Side-chain replacements in an antibody Fv against a YCII-related protein

The target is a YCII-related domain-containing protein from Oceanospirillales.

Target sequence: MRLACIFTDKIEMNEHRKMYGSDHLNYLKENNKEILIGGGFRDEVDGQFVGGMWILEVASFERATELIENDPYFVPELRSYKLKLWGKACDEPVVL

Starting Fv, numbered sequentially along each chain: VH: EVQLQQSGTVLARPGTSVKMSCKASGYTFTIFLIHWVKQRPGQGLEWIGSINPSNGDTNYKQKFKGKAKLTAVTSASTAYMEVNSLTNEDSAVYYCTRRGKGSPFGYWGQGTLVTVSA VL: DIQMTQTTSSLSASLGDRVTIGCRASQDISIFLNWYQQKPDGAVRLLIYYAKTLVSGVPSRFSGSGSGTHFSLTISNLEQEDIGTYFCHQQYSLPTTFGSGTKLEIK

Modelled complex:
Amino acid sequence: MRLACIFTDKIEMNEHRKMYGSDHLNYLKENNKEILIGGGFRDEVDGQFVGGMWILEVASFERATELIENDPYFVPELRSYKLKLWGKACDEPVVL
Amino acid sequence: EVQLQQSGTVLARPGTSVKMSCKASGYTFTIFLIHWVKQRPGQGLEWIGSINPSNGDTNYKQKFKGKAKLTAVTSASTAYMEVNSLTNEDSAVYYCTRRGKGSPFGYWGQGTLVTVSA
Amino acid sequence: DIQMTQTTSSLSASLGDRVTIGCRASQDISIFLNWYQQKPDGAVRLLIYYAKTLVSGVPSRFSGSGSGTHFSLTISNLEQEDIGTYFCHQQYSLPTTFGSGTKLEIK
Repeated sequence: MRLACIFTDKIEMNEHRKMYGSDHLNYLKENNKEILIGGGFRDEVDGQFVGGMWILEVASFERATELIENDPYFVPELRSYKLKLWGKACDEPVVL
Repeated sequence: EVQLQQSGTVLARPGTSVKMSCKASGYTFTIFLIHWVKQRPGQGLEWIGSINPSNGDTNYKQKFKGKAKLTAVTSASTAYMEVNSLTNEDSAVYYCTRRGKGSPFGYWGQGTLVTVSA
Repeated sequence: DIQMTQTTSSLSASLGDRVTIGCRASQDISIFLNWYQQKPDGAVRLLIYYAKTLVSGVPSRFSGSGSGTHFSLTISNLEQEDIGTYFCHQQYSLPTTFGSGTKLEIK
């Protein structure tokens, strides 16, 4: 199943991102068959990150939750998420 | 089972170098950073630096830049630390450590004792 | 660098006691405070991270509290196996730093 995950972060997450950046990128690389793409949200072009988004291809919602909560960036008091079934509107492949 | 097995005790003379190892097992070595921590006798713990085994990138506490050198050999699943120009201040137990799943430093090696004596 | 202060260098307590070990950060570190136990043989074990989150497999008699600059580790119903030195550790910013430790002995 394909899912979209929207992360919302408190301001304290910005220092945590700096501390765990390399660990996070290694985690995404390890899981790149299931975490198809991830990126950060900013409200302004040169602003701080305020959250992020993943698109996942996983067998279940439980597996998606496992991937989200095992991410070195995940701190339950500072990062929340919403998980939705998602699909492409068009069939053409996209490379970002 | 994740394990970090460190090399044995080293007796060294001032002005020499020591290279110690941290052999990882039970996981994919390239996924997790290896951190190194120093503890002088009867004192607290001090972070030295880290290495990302996937690309060899390092990060050092300022006082250890040029003093410690971190490397990794992925085919051997082993991280190394070399400490040069040894003095009495370098006599310590040195630990390697790795973050846990979802947690900070959750796995620790048993430590390597280095004794520097004239 | 962020200094971590444990003003109590040693504690002596009886089996079954409730003990509290304090830790202060030189600046606000939010919840990014961990607690480690070092056994007398030198083995180091993570007990608590994010100030209050207990590591799986660590006995529930261990608990953490605090945020910002003041933190504590509490051990209820002290057991013989709890002998060792307890370190606080900040992972808010590099270089990551430890407190000087609080040695716990059973009398």

All structures and binding outcomes described here come from computation, and none has been measured.

The first candidate carries VL p.Gln91Glu in CDR-L3, where the glutamine hydrogen-bonds to target Tyr20. The replacement is predicted to be beneficial, and this design becomes the template. The glutamate only grazes target Met19 and Tyr20, but the heavy chain shifts: VH Thr28, Ile31 and Phe32 gain packing on target Glu30, Tyr27 and Pro72, respectively, while VH Ser54 and Arg99 lose contacts. The benefit may come from this resettling rather than from the glutamate's own interactions.

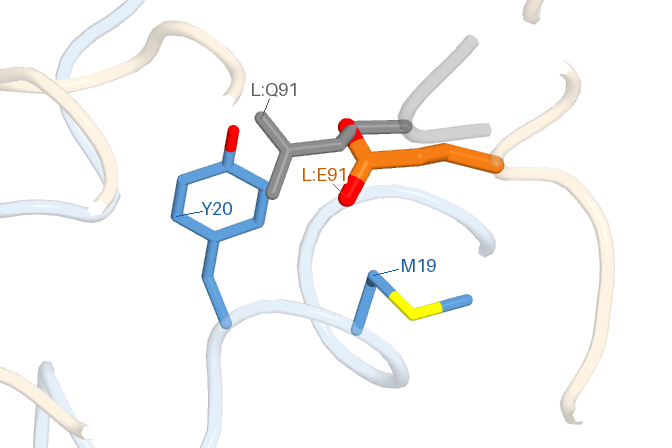
VL p.Gln91Glu beside target Met19 and Tyr20, with the old side chain gray, the new one orange and target residues blue. These views use one predicted model apiece and draw its polar contacts as dashes; the text counts only contacts that most of the models share.

The next candidate is VH p.Ser54Arg/p.Arg99Leu. In CDR-H2, Ser54 lightly brushes target Asn26 and Lys29; in CDR-H3, Arg99 rests on target Met19 and Tyr20 and hydrogen-bonds to the Met19 backbone. Predicted affinity increases, and both replacements enter the template. VH Arg54 lies along Asn26 and the like-charged Lys29 and forms a salt bridge with target Glu30. VH Leu99 meets target Tyr20, Asp23 and Pro72, and VL Glu91 gains a hydrogen bond to Tyr20. Leucine plausibly suits the tyrosine and proline rings, but neither replacement can be credited alone.

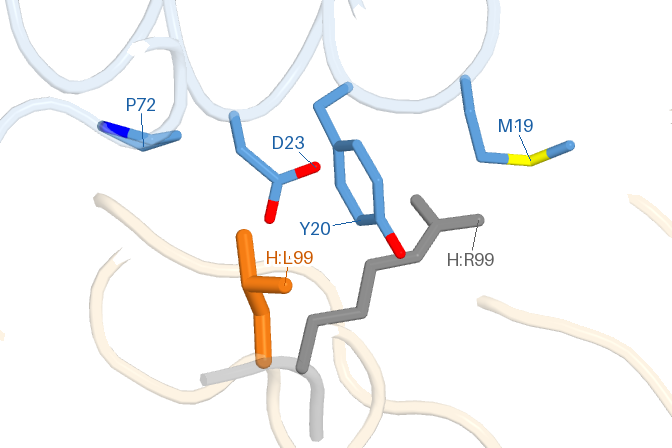
VH p.Arg99Leu with target Met19, Tyr20, Asp23 and Pro72.

VL p.Tyr92Arg alters a CDR-L3 residue that leans on target Glu15. It is predicted to be neutral, and the template is unchanged. The arginine keeps the contact and adds a salt bridge to Glu15, perhaps too exposed to water to yield a net gain.

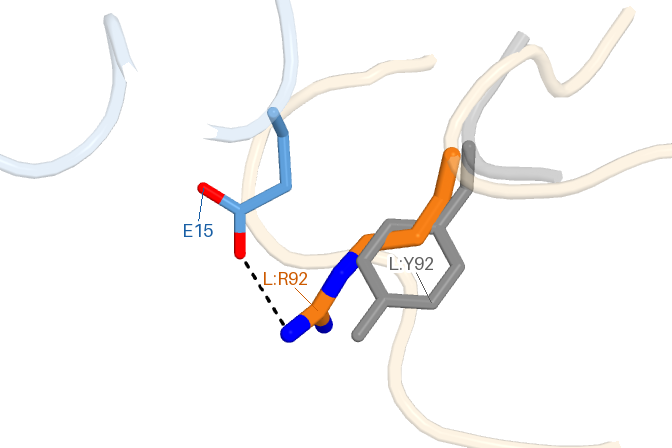
VL p.Tyr92Arg with target Glu15.

Another candidate combines VH p.Arg54Gln/VL p.Tyr50Val. VH Arg54 holds the salt bridge to target Glu30, while VL Tyr50, in CDR-L2, hydrogen-bonds to target His16 and packs against His16, Val75 and Leu78. The pair is computed to be strongly unfavorable and is discarded. The glutamine retains Asn26 and Lys29 without the salt bridge, and the valine reaches only Val75. Loss of the tyrosine's broad contact is a plausible cause, although the two effects are not separated.

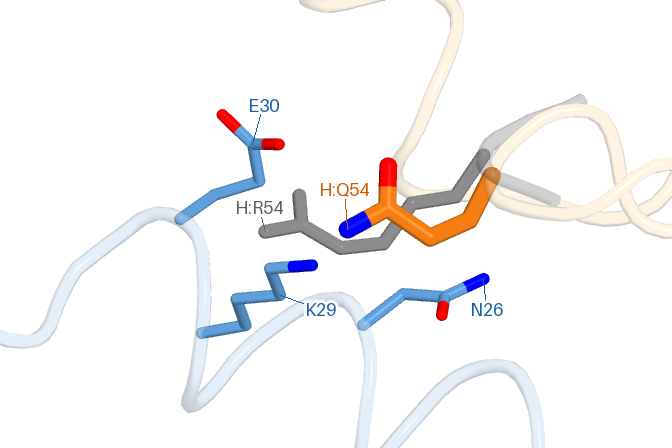
VH p.Arg54Gln with target Asn26, Lys29 and Glu30.

VL p.Leu94Gly removes a CDR-L3 side chain that sits against target Met19. The replacement is predicted to be tolerated, without advantage, and is not kept. Glycine makes no stable contact with the target, which suggests that this hydrophobic pairing contributes little.

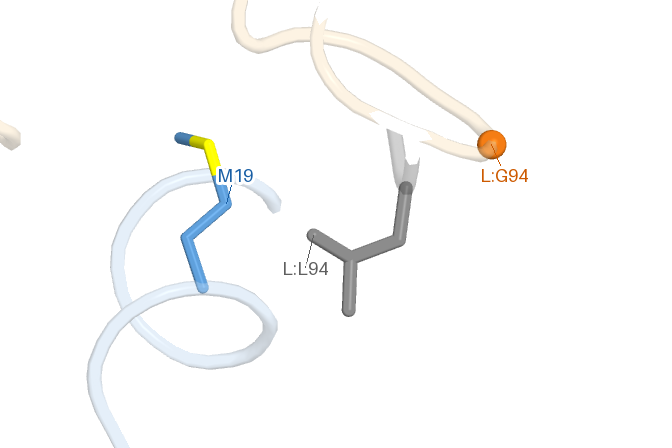
VL p.Leu94Gly with target Met19.

In VL p.Tyr92Leu, the ring resting on target Glu15 gives way to an aliphatic group. Predicted affinity stays about level, so the template keeps its tyrosine. Leucine also packs on Glu15, and the position appears to need neither aromaticity nor charge.

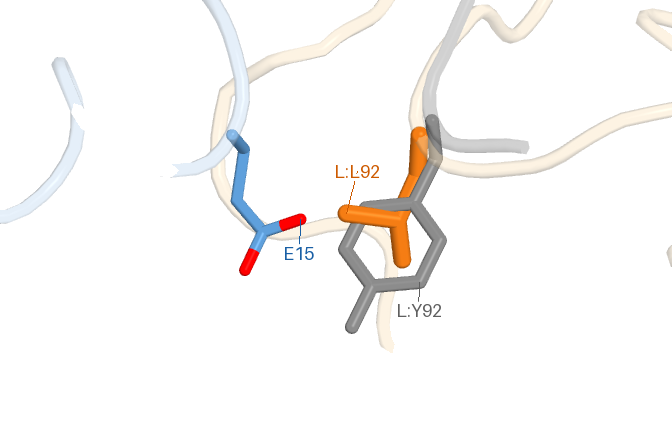
VL p.Tyr92Leu with target Glu15.

VH p.Ile31Lys falls in CDR-H1, where the isoleucine lies against target Tyr27 and Glu30 and its backbone hydrogen-bonds to target Asn26. This candidate is far less likely to bind, by the model, and is dropped. No reliable binding arrangement emerges, so its contacts cannot be read. A long, flexible, charged side chain may be unable to reproduce the isoleucine's compact fit, even with a glutamate nearby.

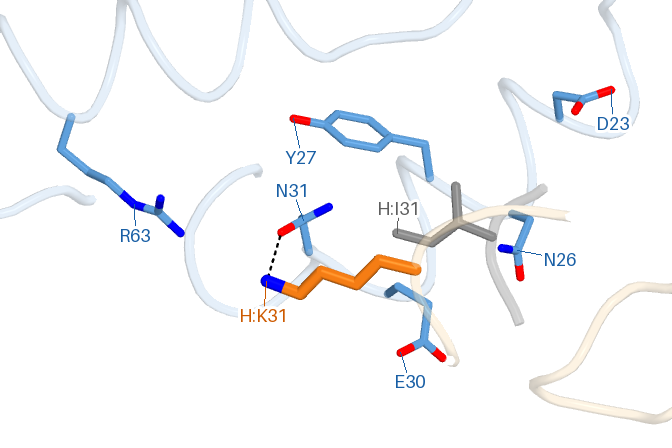
VH p.Ile31Lys with target Asp23, Asn26, Tyr27, Glu30, Asn31 and Arg63.

VH p.Arg54Trp replaces the arginine that runs along target Asn26 and Lys29 and pairs with Glu30. The change is predicted to be neutral, and arginine stays. Tryptophan preserves the packing while giving up both the salt bridge and the proximity of like charges. These effects may cancel, and the salt bridge seems dispensable.

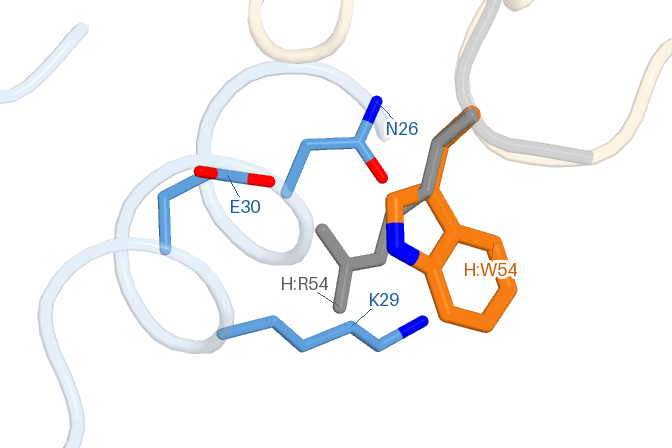
VH p.Arg54Trp with target Asn26, Lys29 and Glu30.

VL p.Phe32Asp affects a CDR-L1 ring that covers target Glu12 and Glu15 in the template. It is predicted to be highly damaging and is not carried forward. The aspartate loses that packing and places a negative charge near Glu15. Repulsion and lost surface probably act together, and a new contact between VL Glu91 and target Met19 does not compensate.

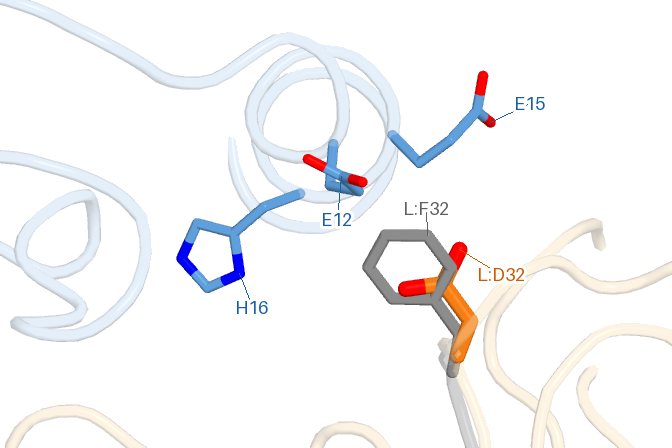
VL p.Phe32Asp with target Glu12, Glu15 and His16.

VH p.Pro104Gly changes a CDR-H3 residue in only marginal contact with target Tyr20. The replacement is predicted to be advantageous, and the candidate becomes the template. Glycine is equally marginal, and VH Leu99 loses its packing on target Asp23, so the contacts do not explain the gain. Removing the proline's backbone constraint may let the loop settle more comfortably.

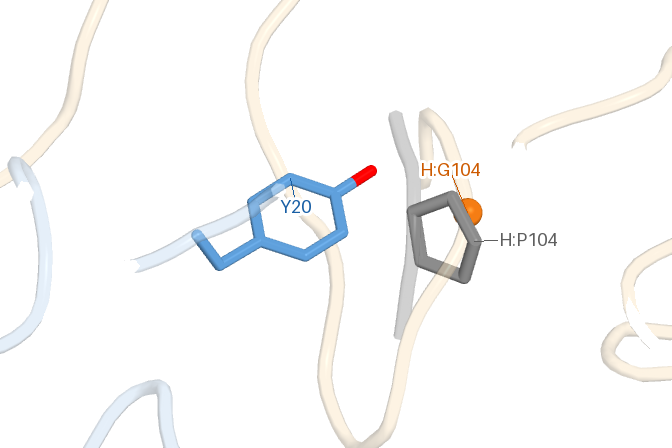
VH p.Pro104Gly with target Tyr20.

VH p.Ile31Leu substitutes an isomer for the residue that engages target Asn26, Tyr27 and Glu30. Predicted affinity decreases sharply, and isoleucine is retained. Leucine still meets Tyr27 and Glu30, but the backbone hydrogen bond to Asn26 disappears. Elsewhere, VH Phe32 leaves target Pro72, VH Lys101 loses its hydrogen bond to target Asn70, and VL Ile31 leaves target Glu12. New contacts, including hydrogen bonds from VH Ser103 and Gly104 to target Tyr20, do not make up the loss. Together with the lysine result, this suggests that the site depends on isoleucine's β-branched shape.

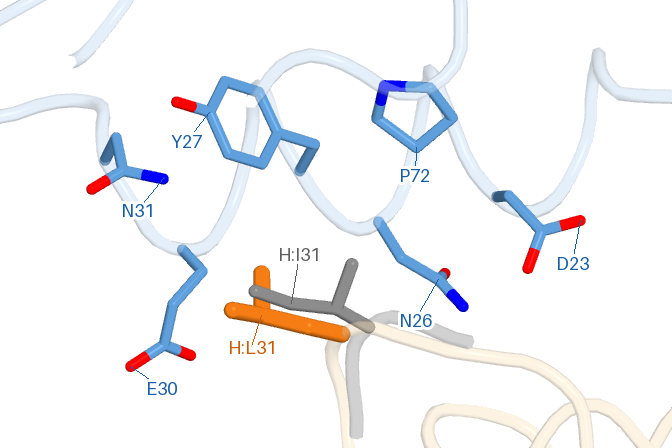
VH p.Ile31Leu with target Asp23, Asn26, Tyr27, Glu30, Asn31 and Pro72.

VL p.Leu94Ile makes the reverse exchange at the residue touching target Met19. It is predicted to be tolerated, with no gain, and the template stands. Isoleucine maintains the contact, and the similar result with glycine points to a permissive position.

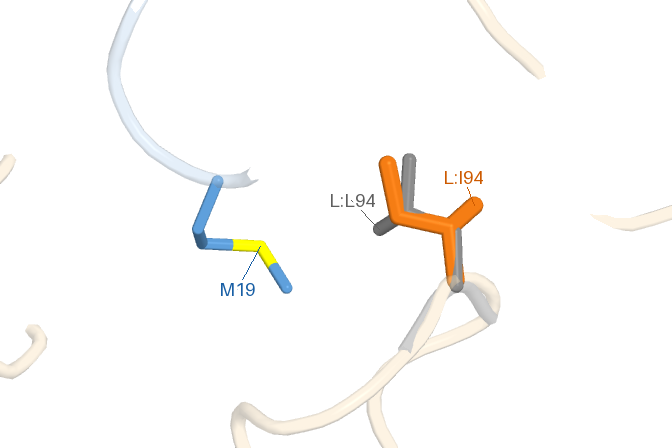
VL p.Leu94Ile with target Met19.

VH p.Gly102Leu adds a side chain in CDR-H3, where the glycine skims target His16, Pro72, Phe74 and Val75. The candidate is computed to be markedly unfavorable and is set aside. Despite its hydrophobic neighbors, the leucine only brushes target His16, Phe74, Val75 and Pro76. The VH Gly104 backbone gains a hydrogen bond to target Tyr20, while VH Lys101 loses its bond to target Asn70, suggesting that the added bulk displaces the loop.

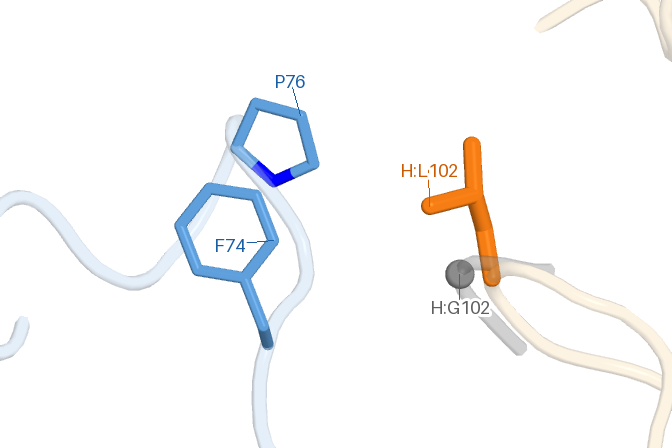
VH p.Gly102Leu with target Phe74 and Pro76.

VL p.Tyr49Asn concerns a framework residue that hydrogen-bonds to target Glu77. The replacement is predicted to be severely deleterious, so tyrosine remains. Asparagine, probably too short to span the gap, makes no lasting target contact. Among other shifts, VL Tyr50 loses packing on target His16, VL Ile31 leaves Glu12 and VH Lys101 releases Asn70, while VL Phe32 moves onto target His16 and Leu78. The tyrosine may therefore also help to orient the Fv.

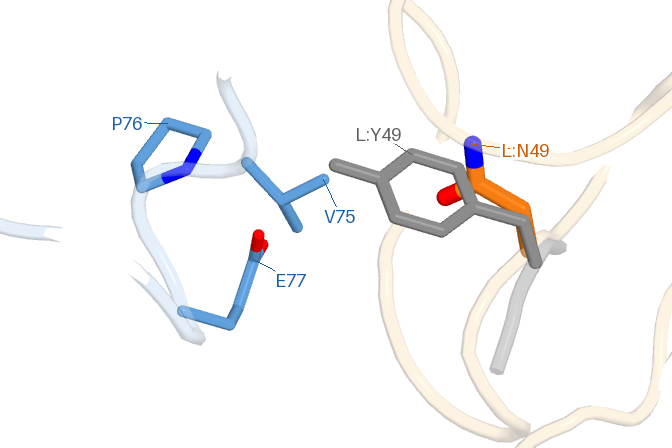
VL p.Tyr49Asn with target Val75, Pro76 and Glu77.

VH p.Thr30Tyr enlarges a CDR-H1 residue that hydrogen-bonds to target Glu30 and, through its backbone, to target Asn26. This candidate is less likely to bind, by the model, and is not adopted. The backbone bond survives, but the tyrosine merely lies against Glu30. A short hydroxyl side chain seems better placed to meet that carboxylate.

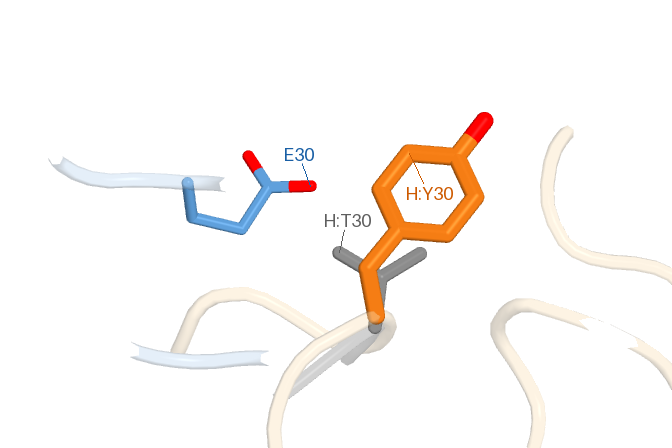
VH p.Thr30Tyr with target Glu30.

VH p.Gly102Thr puts a small polar residue where glycine passes close to target His16, Pro72, Phe74 and Val75. Predicted affinity decreases, though less than with leucine, and glycine is kept. Threonine makes only glancing contacts, and the bond from VH Lys101 to target Asn70 is again lost. The loop may need glycine's small size or its backbone freedom.

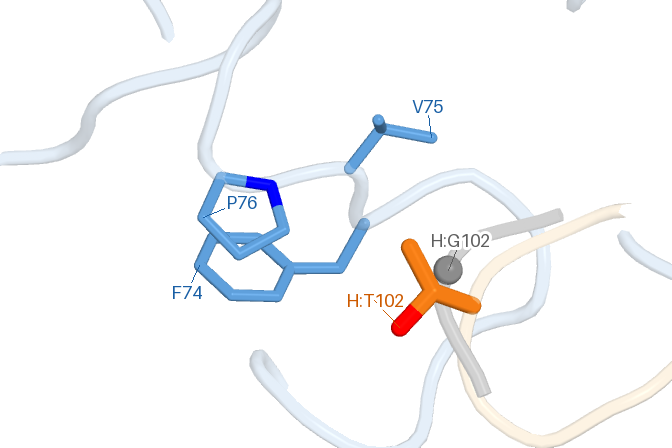
VH p.Gly102Thr with target Phe74, Val75 and Pro76.

VH p.Thr28Ser trims a methyl group from a CDR-H1 residue resting on target Glu30. It is predicted to be neutral, leaving the template as it was. Serine keeps the packing and adds a hydrogen bond, which may be worth little because VH Thr30 and Arg54 already engage Glu30.

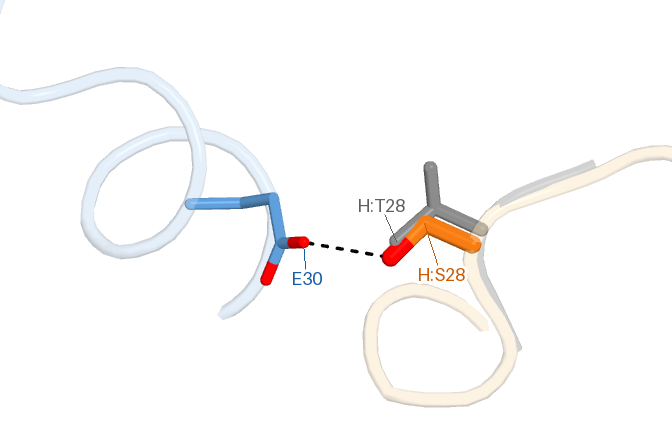
VH p.Thr28Ser with target Glu30.

The best design overall carries VH p.Ser54Arg/p.Arg99Leu/p.Pro104Gly and VL p.Gln91Glu. It is far more likely to bind than the starting Fv, by the model, and its interface is predicted with confidence.

Final Fv: VH: EVQLQQSGTVLARPGTSVKMSCKASGYTFTIFLIHWVKQRPGQGLEWIGSINPRNGDTNYKQKFKGKAKLTAVTSASTAYMEVNSLTNEDSAVYYCTRLGKGSGFGYWGQGTLVTVSA VL: DIQMTQTTSSLSASLGDRVTIGCRASQDISIFLNWYQQKPDGAVRLLIYYAKTLVSGVPSRFSGSGSGTHFSLTISNLEQEDIGTYFCHQEYSLPTTFGSGTKLEIK

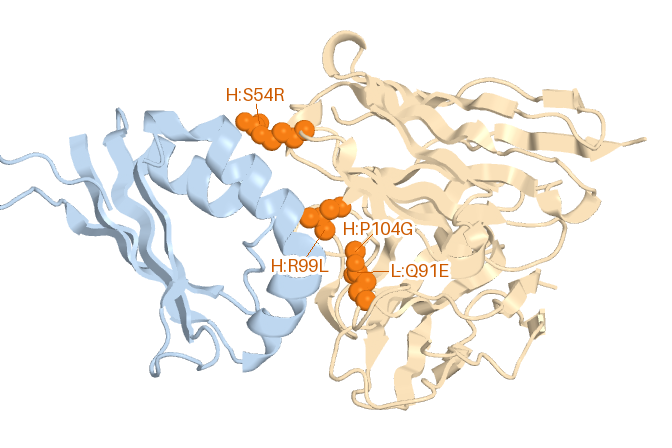
The final complex, with the target pale blue, the binder pale orange and side chains that differ from the start shown as orange spheres.

Against the target's helical Asn26, Tyr27 and Glu30, the predictions favor isoleucine at VH 31 and a short hydrogen-bonding threonine at VH 30. Near the loop from target Pro72 to Leu78, they favor glycine at VH 102 and a tyrosine long enough to reach Glu77 at VL 49. Tyrosine is also the safer choice at VL 50, although it was replaced only in combination. Target Glu12 and Glu15 are best covered by an uncharged ring at VL 32. Around target Tyr20, the favored set is glutamate at VL 91, glycine at VH 104 and leucine at VH 99, the leucine having been introduced only together with VH Arg54.

VH 54 accepts arginine or tryptophan, VH 28 accepts either small hydroxyl residue, and VL 92 and VL 94 tolerate varied side chains. An added salt bridge to target Glu15 or hydrogen bond to Glu30 brings no predicted gain. The predictions argue against negative charge at VL 32, added bulk at VH 30 or VH 102, a shorter side chain at VL 49, and even a conservative change of shape at VH 31.